Substitutions in a minibinder against a plant Alba-like domain

The surface that the binder covers is formed by a helix and the neighbouring edge of a β-sheet, with hydrophobic and charged side chains lying close together. It belongs to the target, a DNA/RNA-binding protein Alba-like domain-containing protein from the green plants (Viridiplantae). All structures and binding outcomes described here are computational estimates, and none has been measured.

The target sequence is: MSGGDMAAQAGGDAQQQQQQAVGGNRIQVSSSKKPLFFYVNLAKKYMQQHGDVELSALGLAISTVVTIAEILKNNGLAVEKKIRTSTVEIIDETKARPIQKAKIEIVLGKTDKFEELMAANVGDANAGDGEEQT

The starting binder, a minibinder of 63 residues, is: MELSIAAIVALFLYLYAERGGLPPSAEVDFRPDGSFTFTIDDKLILDVRREDGEVYYELRRRN

Computed backbone of the complex, before any changes:
């Protein structure tokens, strides 16, 4: 499996991504404990690897997805390609009826300056695995 | 002249509220030239195009 050299040092699984690239560009943003910039950096990585990234979220996490997308647009890294909203039903076995939640899906593509900005580490210098510790 | 993602989301939620609480799905597809298509429940389609600084739009209903 050649061609995996540019995968980050983390990536034993990166070599399998070429067989499943269709699913590899989707980020499900949850109300988890992960900081906002975890998702921002992940989205940048996926755009670099796959060209596009798809962000999706339910309910309260929708604001986080919107914020991620706006940050990437304001940094000049991304343009929106698709925004989809819908209402989904969540079945919870402890409740008599399904709960309805709003869902958002946003597809972002690379700008023409994406590769230039990523190579210069604009807006994210010293943020590699350090996660903005200062 | 770009649309804020937050404004688009607010518009979607507003349209959902106007329908009395059971909103259909809605989608905006953006193109590189800044044009977009806004679709509600695959039936109401608003196509917006920008050419030479002009804005053109067409509203369609499918079935």
């Amino acid at each position: 499996m050649s061609g995996g050299d540019m995968a980050a040092q983390a990536g034993g699984d990166a070599q399998q991504q070429q067989q499943q690239a269709v699913g590899g560009n989707r980020i499900q943003v949850s109300s988890s404990k992960k900081p906002l910039f975890f998702y921002v950096n992940l989205a940048k990585k996926y755009m670099q690897q796959h060209g596009d990234v798809e962000l999706s979220a339910l309910g309260l996490a929708i604001s986080t997805v919107v914020t991620i997308a706006e940050i990437l647009k304001n940094n000049g890294l991304a343009v929106e390609k698709k925004i989809r909203t819908s209402t989904v039903e969540i079945i919870d076995e402890t409740k008599a009826r399904p709960i309805q939640k709003a869902k958002i899906e946003i597809v972002l593509g690379k700008t023409d300056k994406f590769e230039e900005l990523m190579a210069a580490n604009v807006g994210d210098a010293n943020a590699g695995d350090g996660e903005e510790q200062t | 002249m770009e649309l804020s993602i937050a404004a688009i989301v607010a518009l979607f939620l507003y349209l959902y509220a106007e329908r009395g609480g059971l909103p259909p799905s809605a989608e905006v597809d953006f193109r590189p030239d800044g044009s977009f298509t806004f679709t509600i429940d695959d039936k109401l389609i608003l196509d917006v195009r920008r050419e030479d600084g002009e804005v053109y739009y067409e509203l369609r209903r499918r079935n």

Each variant is made from the running best and compared with it, and substituted positions always belong to the binder. The starting design, which cannot be placed on the target with confidence, is the first running best.

What happens to predicted binding with threonine in place of Pro23 and glutamate in place of Phe30 is that it goes down. The former lies in a loop and the latter in the first strand. Neither design has a dependable placement, so contacts cannot explain the decline or apportion it between the substitutions.

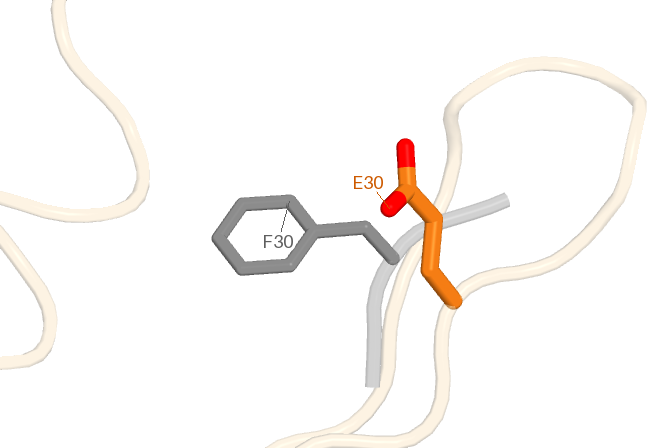
Glutamate in place of Phe30, with the old binder laid onto the new pose and no target residue near enough to draw; in the close-ups, old side chains are gray, new ones orange and target residues blue. Dashes in these pictures mark polar contacts in a single prediction; the description keeps to bonds found in a majority of the models.

After the introduction of proline in place of Ile5, the predicted affinity for the target is lower. Proline removes a backbone hydrogen-bond donor and may disturb the beginning of the first helix, but the placement remains uncertain and offers no contacts to support this reading.

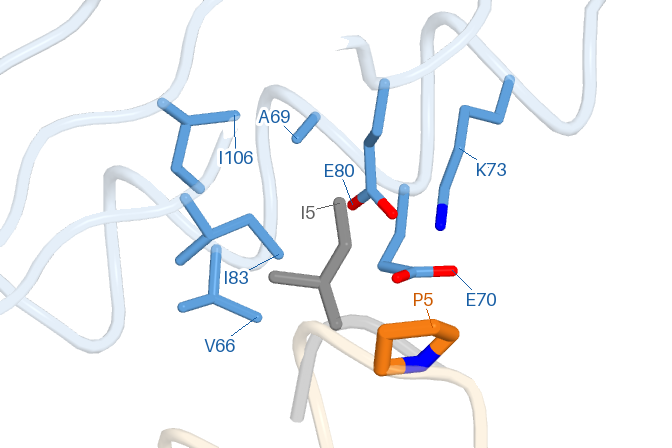
Proline in place of Ile5, with target Val66, Glu70, Lys73 and Ile83 among the residues drawn.

With leucine in place of Ala26, computed affinity for the target goes up. The binder now has a credible placement, in which this first-strand residue hydrogen-bonds through its backbone to target Thr85, as strands do when they pair. Alanine has the same backbone groups, so leucine presumably acts indirectly, perhaps by helping the strand settle against the target. This variant becomes the running best.

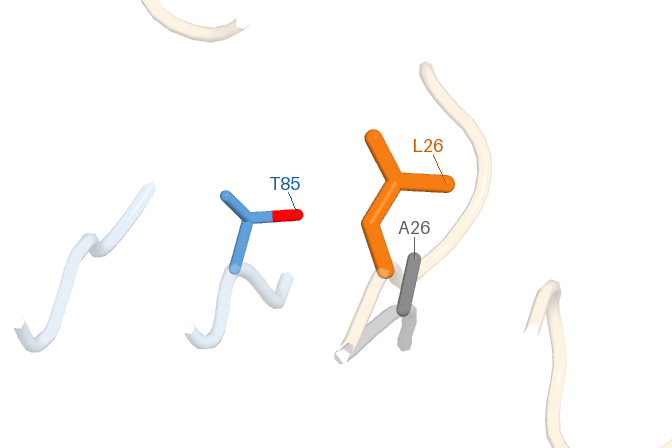
Leucine in place of Ala26, beside target Thr85.

Tyrosine in place of Leu26 leaves predicted affinity diminished versus the running best. The placement becomes uncertain again, and the bonds to target Thr85 can no longer be assigned. Bulk alone is apparently not enough here, and a rigid aromatic ring may fit less readily than leucine.

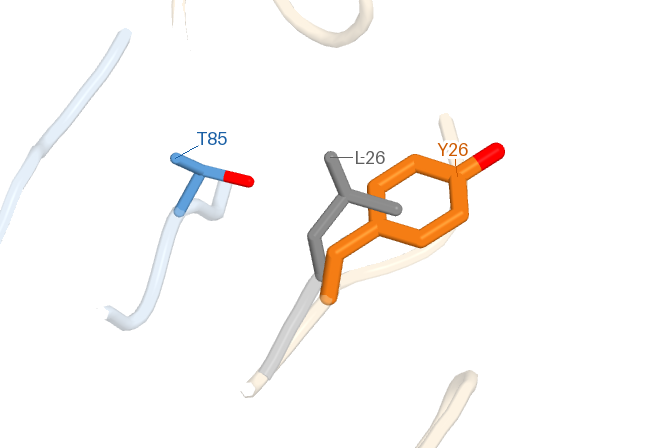
Tyrosine in place of Leu26, beside target Thr85.

The variant with tryptophan in place of Asp29 is predicted to bind about as tightly as the running best. This strand position exchanges a salt bridge with target Lys82 for packing against the same lysine, and the binder shifts. Binder Ile5 gains contact with target Val66 and Glu80, and binder Ile8 with target Ile83. Meanwhile, binder Ser4 loses its hydrogen bond to target Glu70, and binder Leu13 leaves target Thr85 and Ala102. The gains and losses may cancel, and Asp29 is kept.

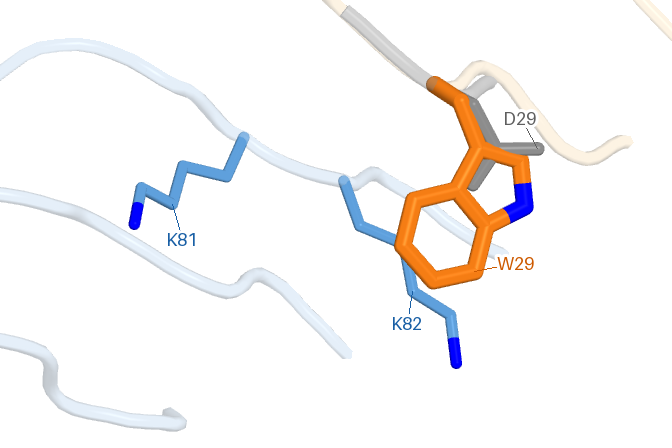
Tryptophan in place of Asp29, with target Lys81 and Lys82.

With leucine in place of Glu27 and glutamine in place of Phe30, modelled binding goes down. In the running best, Glu27 forms salt bridges with target Lys82 and Arg84, while Phe30 rests against target Glu80, Lys81 and Ile83 and pairs its backbone with Lys81. The variant has no reliable placement. It gives up both a complementary charge and an aromatic surface on the first strand, and either loss could be responsible.

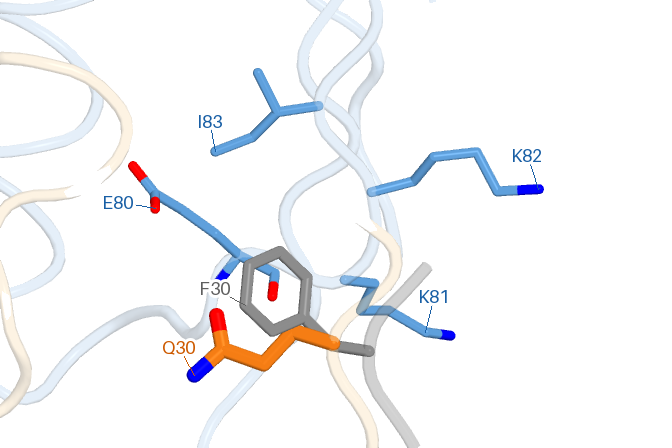
Glutamine in place of Phe30, with target Glu80, Lys81, Lys82 and Ile83.

After the introduction of glutamine in place of Ala7 and isoleucine in place of Val9, the predicted affinity is much higher. Both lie in the first helix. Ala7 only grazes target Val66 and Glu70, whereas glutamine lies against both. Isoleucine exchanges valine's marginal contact with target Thr85 and Ile104 for packing against target Ile83. Binder Ile5 loses contact with that isoleucine, and binder Leu22 with target Thr87. The longer side chains plausibly fill the interface better, although their contributions cannot be separated. Both are carried into the new running best.

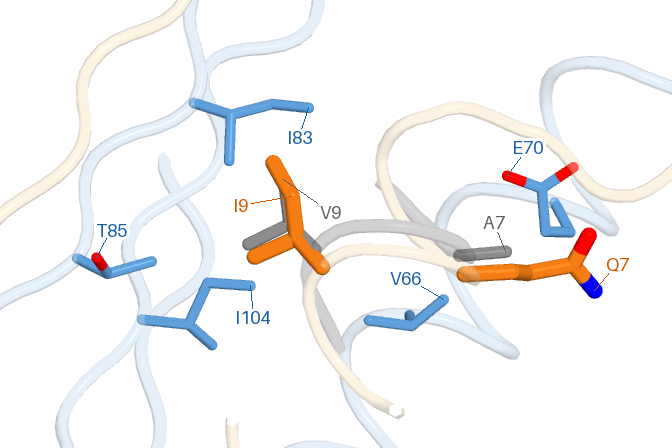
Glutamine in place of Ala7 and isoleucine in place of Val9, with target Val66, Glu70, Ile83, Thr85 and Ile104.

With methionine in place of Leu22 and serine in place of Asp29, expected affinity goes down. The loop residue moves from target Gln100 to Thr87. Serine, short and uncharged, only brushes target Lys81 and Lys82, and the aspartate's salt bridge with Lys82 disappears. Binder Val28 also stops packing against target Ile83. A looser strand could explain the decline, since serine offers neither aspartate's charge nor tryptophan's broad surface, but methionine may contribute too.

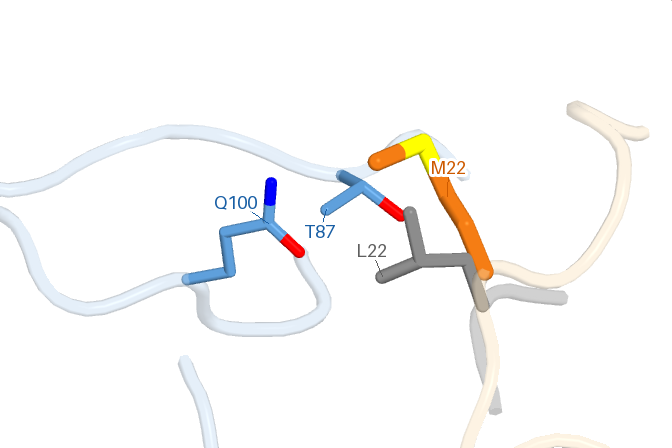
Methionine in place of Leu22, with target Thr87 and Gln100.

Alanine in place of Glu27 leaves predicted affinity roughly retained from the running best. Glutamate lies against target Lys82 and Arg84 and forms a salt bridge with the lysine, whereas alanine makes only faint contact with target Ile83 and Arg84. The bridge seems dispensable here, perhaps because exposed charges are nearly as well satisfied by water. Glu27 is kept.

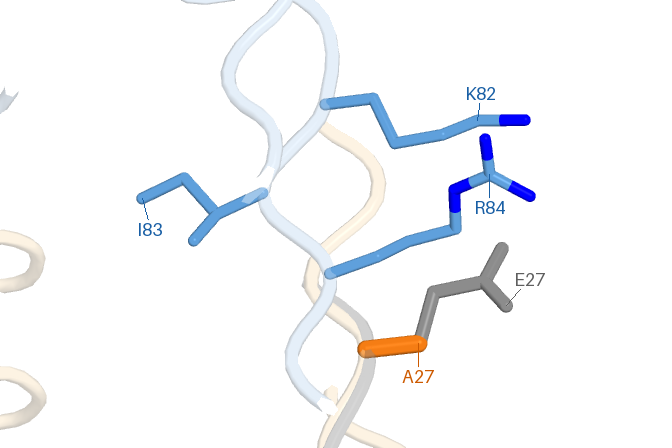
Alanine in place of Glu27, with target Lys82, Ile83 and Arg84.

The variant with lysine in place of Leu22 is expected to bind about as tightly as the running best. Like methionine, lysine contacts target Thr87 instead of Gln100, and binder Glu27 gains a salt bridge with target Arg84. This loop position appears not to require a hydrophobic residue. The running best is unchanged.

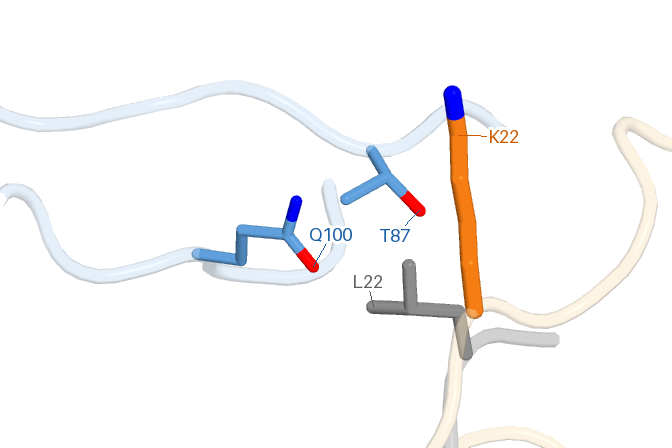
Lysine in place of Leu22, with target Thr87 and Gln100.

What happens to predicted binding with alanine in place of both Gln7 and Leu26 is that it falls sharply. The binder can no longer be placed reliably, leaving neither the packing of Gln7 against target Val66 and Glu70 nor the bonds from Leu26 to target Thr85. Reverting helix and strand together probably weakens both parts of the interface, in unknown proportions.

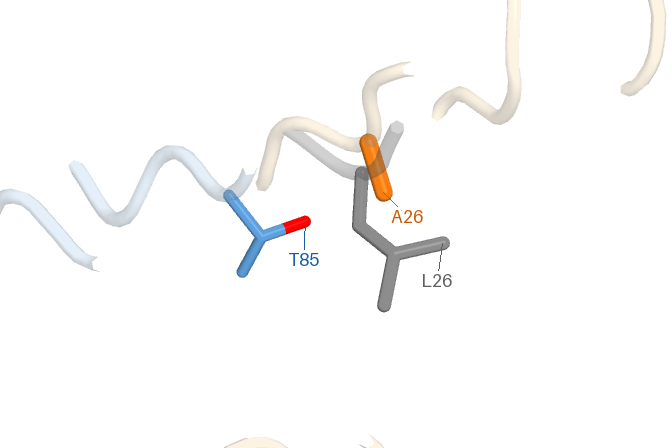
Alanine in place of Leu26, beside target Thr85.

After the introduction of proline in place of Glu27 and lysine in place of Asp29, the computed affinity is much lower. Both original residues form salt bridges with target Lys82, and the variant has no dependable placement. Since alanine is tolerated at 27 and tryptophan at 29, the loss of either bridge alone seems an insufficient explanation. Proline may distort the strand, the new lysine may repel target Lys82, or both may occur.

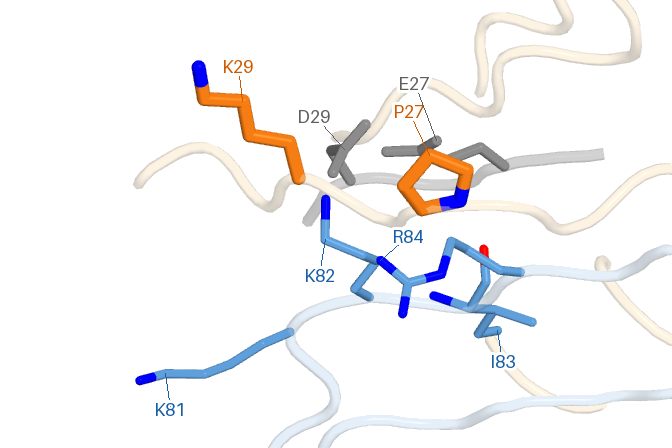
Proline in place of Glu27 and lysine in place of Asp29, laid onto the earlier design's pose, with target Lys81, Lys82, Ile83 and Arg84.

With proline in place of Ala10 and isoleucine in place of Leu13, predicted affinity drops steeply. In the running best, Ala10 lightly touches target Ile62 and Val66, and Leu13 rests on target Thr85 and Ala102. The variant's position on the target is unresolved. Proline within the first helix is likely to break it, and β-branched isoleucine suits a helix less well than leucine, but neither is tested alone.

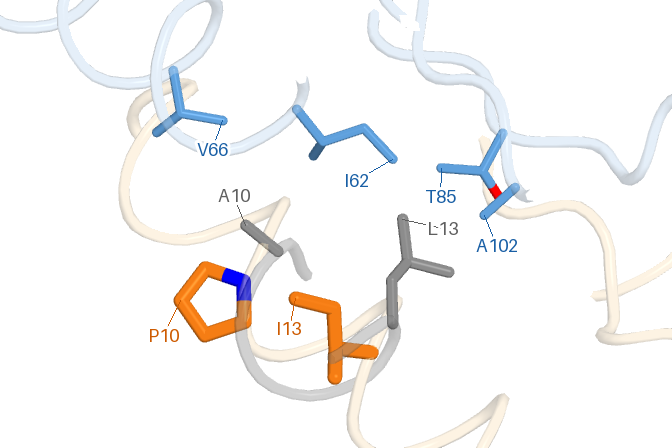
Proline in place of Ala10 and isoleucine in place of Leu13, laid onto the earlier design's pose, with target Ile62, Val66, Thr85 and Ala102.

Glutamate in place of both Leu26 and Phe30 leaves modelled affinity diminished versus the running best. Residue 26 keeps its backbone pairing with target Thr85, but residue 30 loses all stable contact with target Glu80, Lys81 and Ile83. Binder Asp29 loses its bridge to target Lys82, and binder Leu13 its contact with target Thr85. New packing of binder Ile5 against target Ile83, and of binder Leu22 against target Thr87 and Lys101, does not compensate. The strand seems to loosen at one end, possibly because a carboxylate near target Glu80 is a poor replacement for an aromatic ring, though either substitution may contribute.

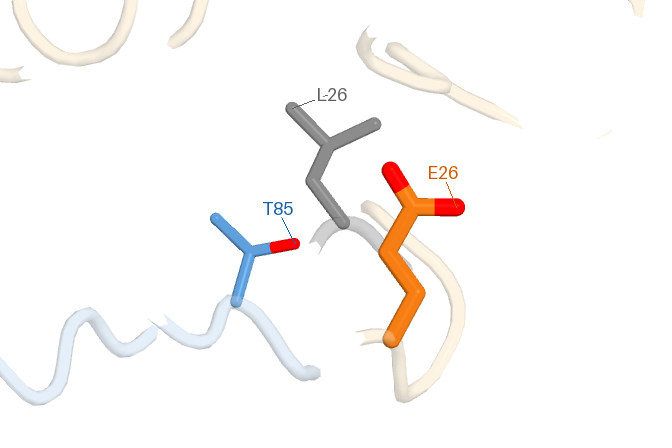
Glutamate in place of Leu26, beside target Thr85.

The variant with aspartate in place of Ser25 is predicted to bind more tightly than the running best. This loop residue immediately precedes the first strand. Serine only skims target Thr85 and Ser86, whereas aspartate sits against Ser86. No new salt bridge appears, so the gain may reflect a closer fit or a steadier entry into the strand. This variant becomes the running best.

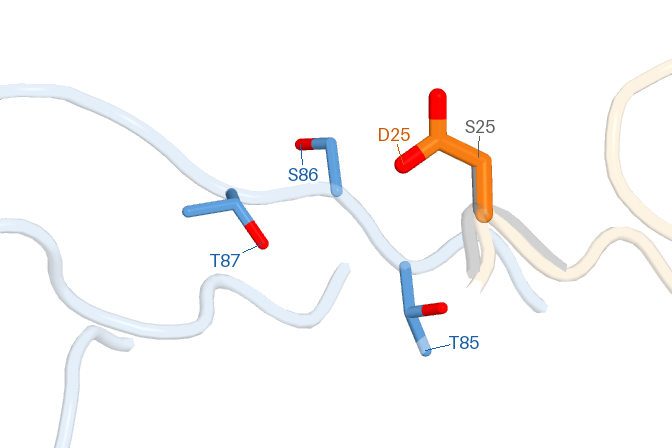
Aspartate in place of Ser25, with target Thr85, Ser86 and Thr87.

With arginine in place of Ile8, predicted binding goes down. Neither side chain makes persistent contact with the target, so the contacts do not explain the result. The isoleucine may help support the first helix within the binder's own fold.

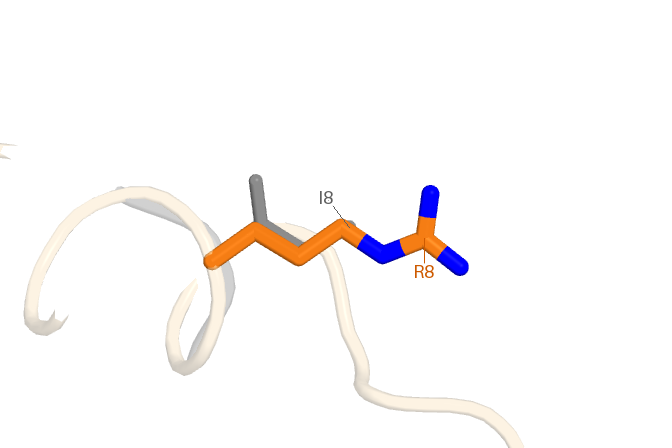
Arginine in place of Ile8, with no target residue near enough to draw.

After the introduction of threonine in place of Leu26 and leucine in place of Val28, the expected affinity is lower. Both positions keep their backbone pairing, with target Thr85 and Ile83 respectively, and residue 28 still lies against Ile83. Threonine exchanges leucine's packing against Thr85 for a hydrogen bond. Binder Tyr14 also gains hydrogen bonds to the backbone of target Leu60 and Ser63, and rests against that serine. The added polar contacts may not repay the lost packing, or leucine may suit the strand less well than valine at 28.

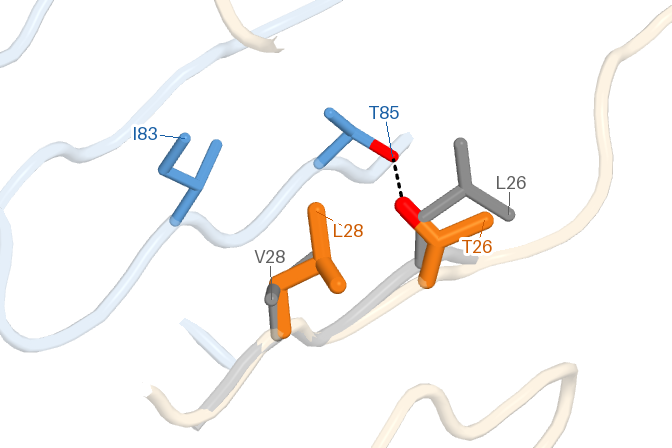
Threonine in place of Leu26 and leucine in place of Val28, with the old binder laid onto the new pose and target Ile83 and Thr85 drawn.

The overall best design therefore carries Gln7, Ile9, Asp25 and Leu26. Its interface is modelled with confidence, and it is predicted to bind far more tightly than the starting design.

Its sequence is: MELSIAQIIALFLYLYAERGGLPPDLEVDFRPDGSFTFTIDDKLILDVRREDGEVYYELRRRN

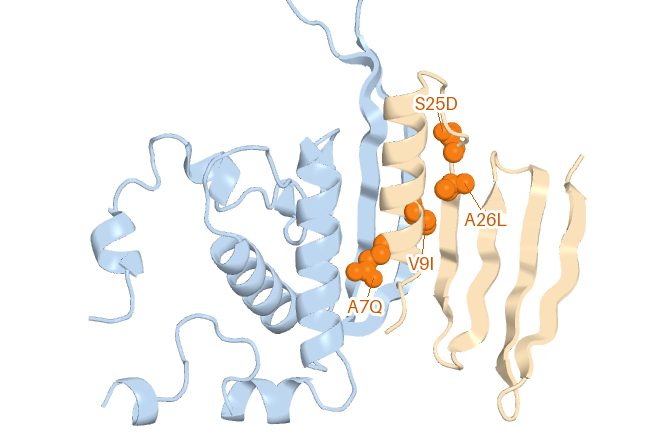
The whole final complex, with the target pale blue, the binder pale orange and the side chains that differ from the start shown as orange spheres.

The predictions favor a binder that extends the target's sheet, pairing the backbones of binder Leu26, Val28 and Phe30 with target Thr85, Ile83 and Lys81. Leucine is the preferred side chain at 26, and the designs that fare best keep valine at 28 and phenylalanine at 30, both against target Ile83. Aspartate is favored at 25, beside target Ser86. Binder Glu27 and Asp29 complement target Lys82, although either bridge can be given up for a suitable replacement, and binder position 22 accepts leucine or lysine.

Alongside the strand, the predictions favor an intact helix with side chains long enough to reach the target. Binder Gln7 meets target Val66 and Glu70, binder Leu13 meets target Ile62, Thr85 and Ala102, and binder Ser4, just before the helix, hydrogen-bonds to target Glu70. Ile9 is favored in combination with Gln7, though it is not among the final model's main contacts. The predictions argue against tyrosine or alanine at 26, arginine at 8 and proline at 5. On the weaker evidence of paired substitutions, they also argue against proline within the helix or strand, polar replacements for Phe30, and a positive charge facing target Lys82.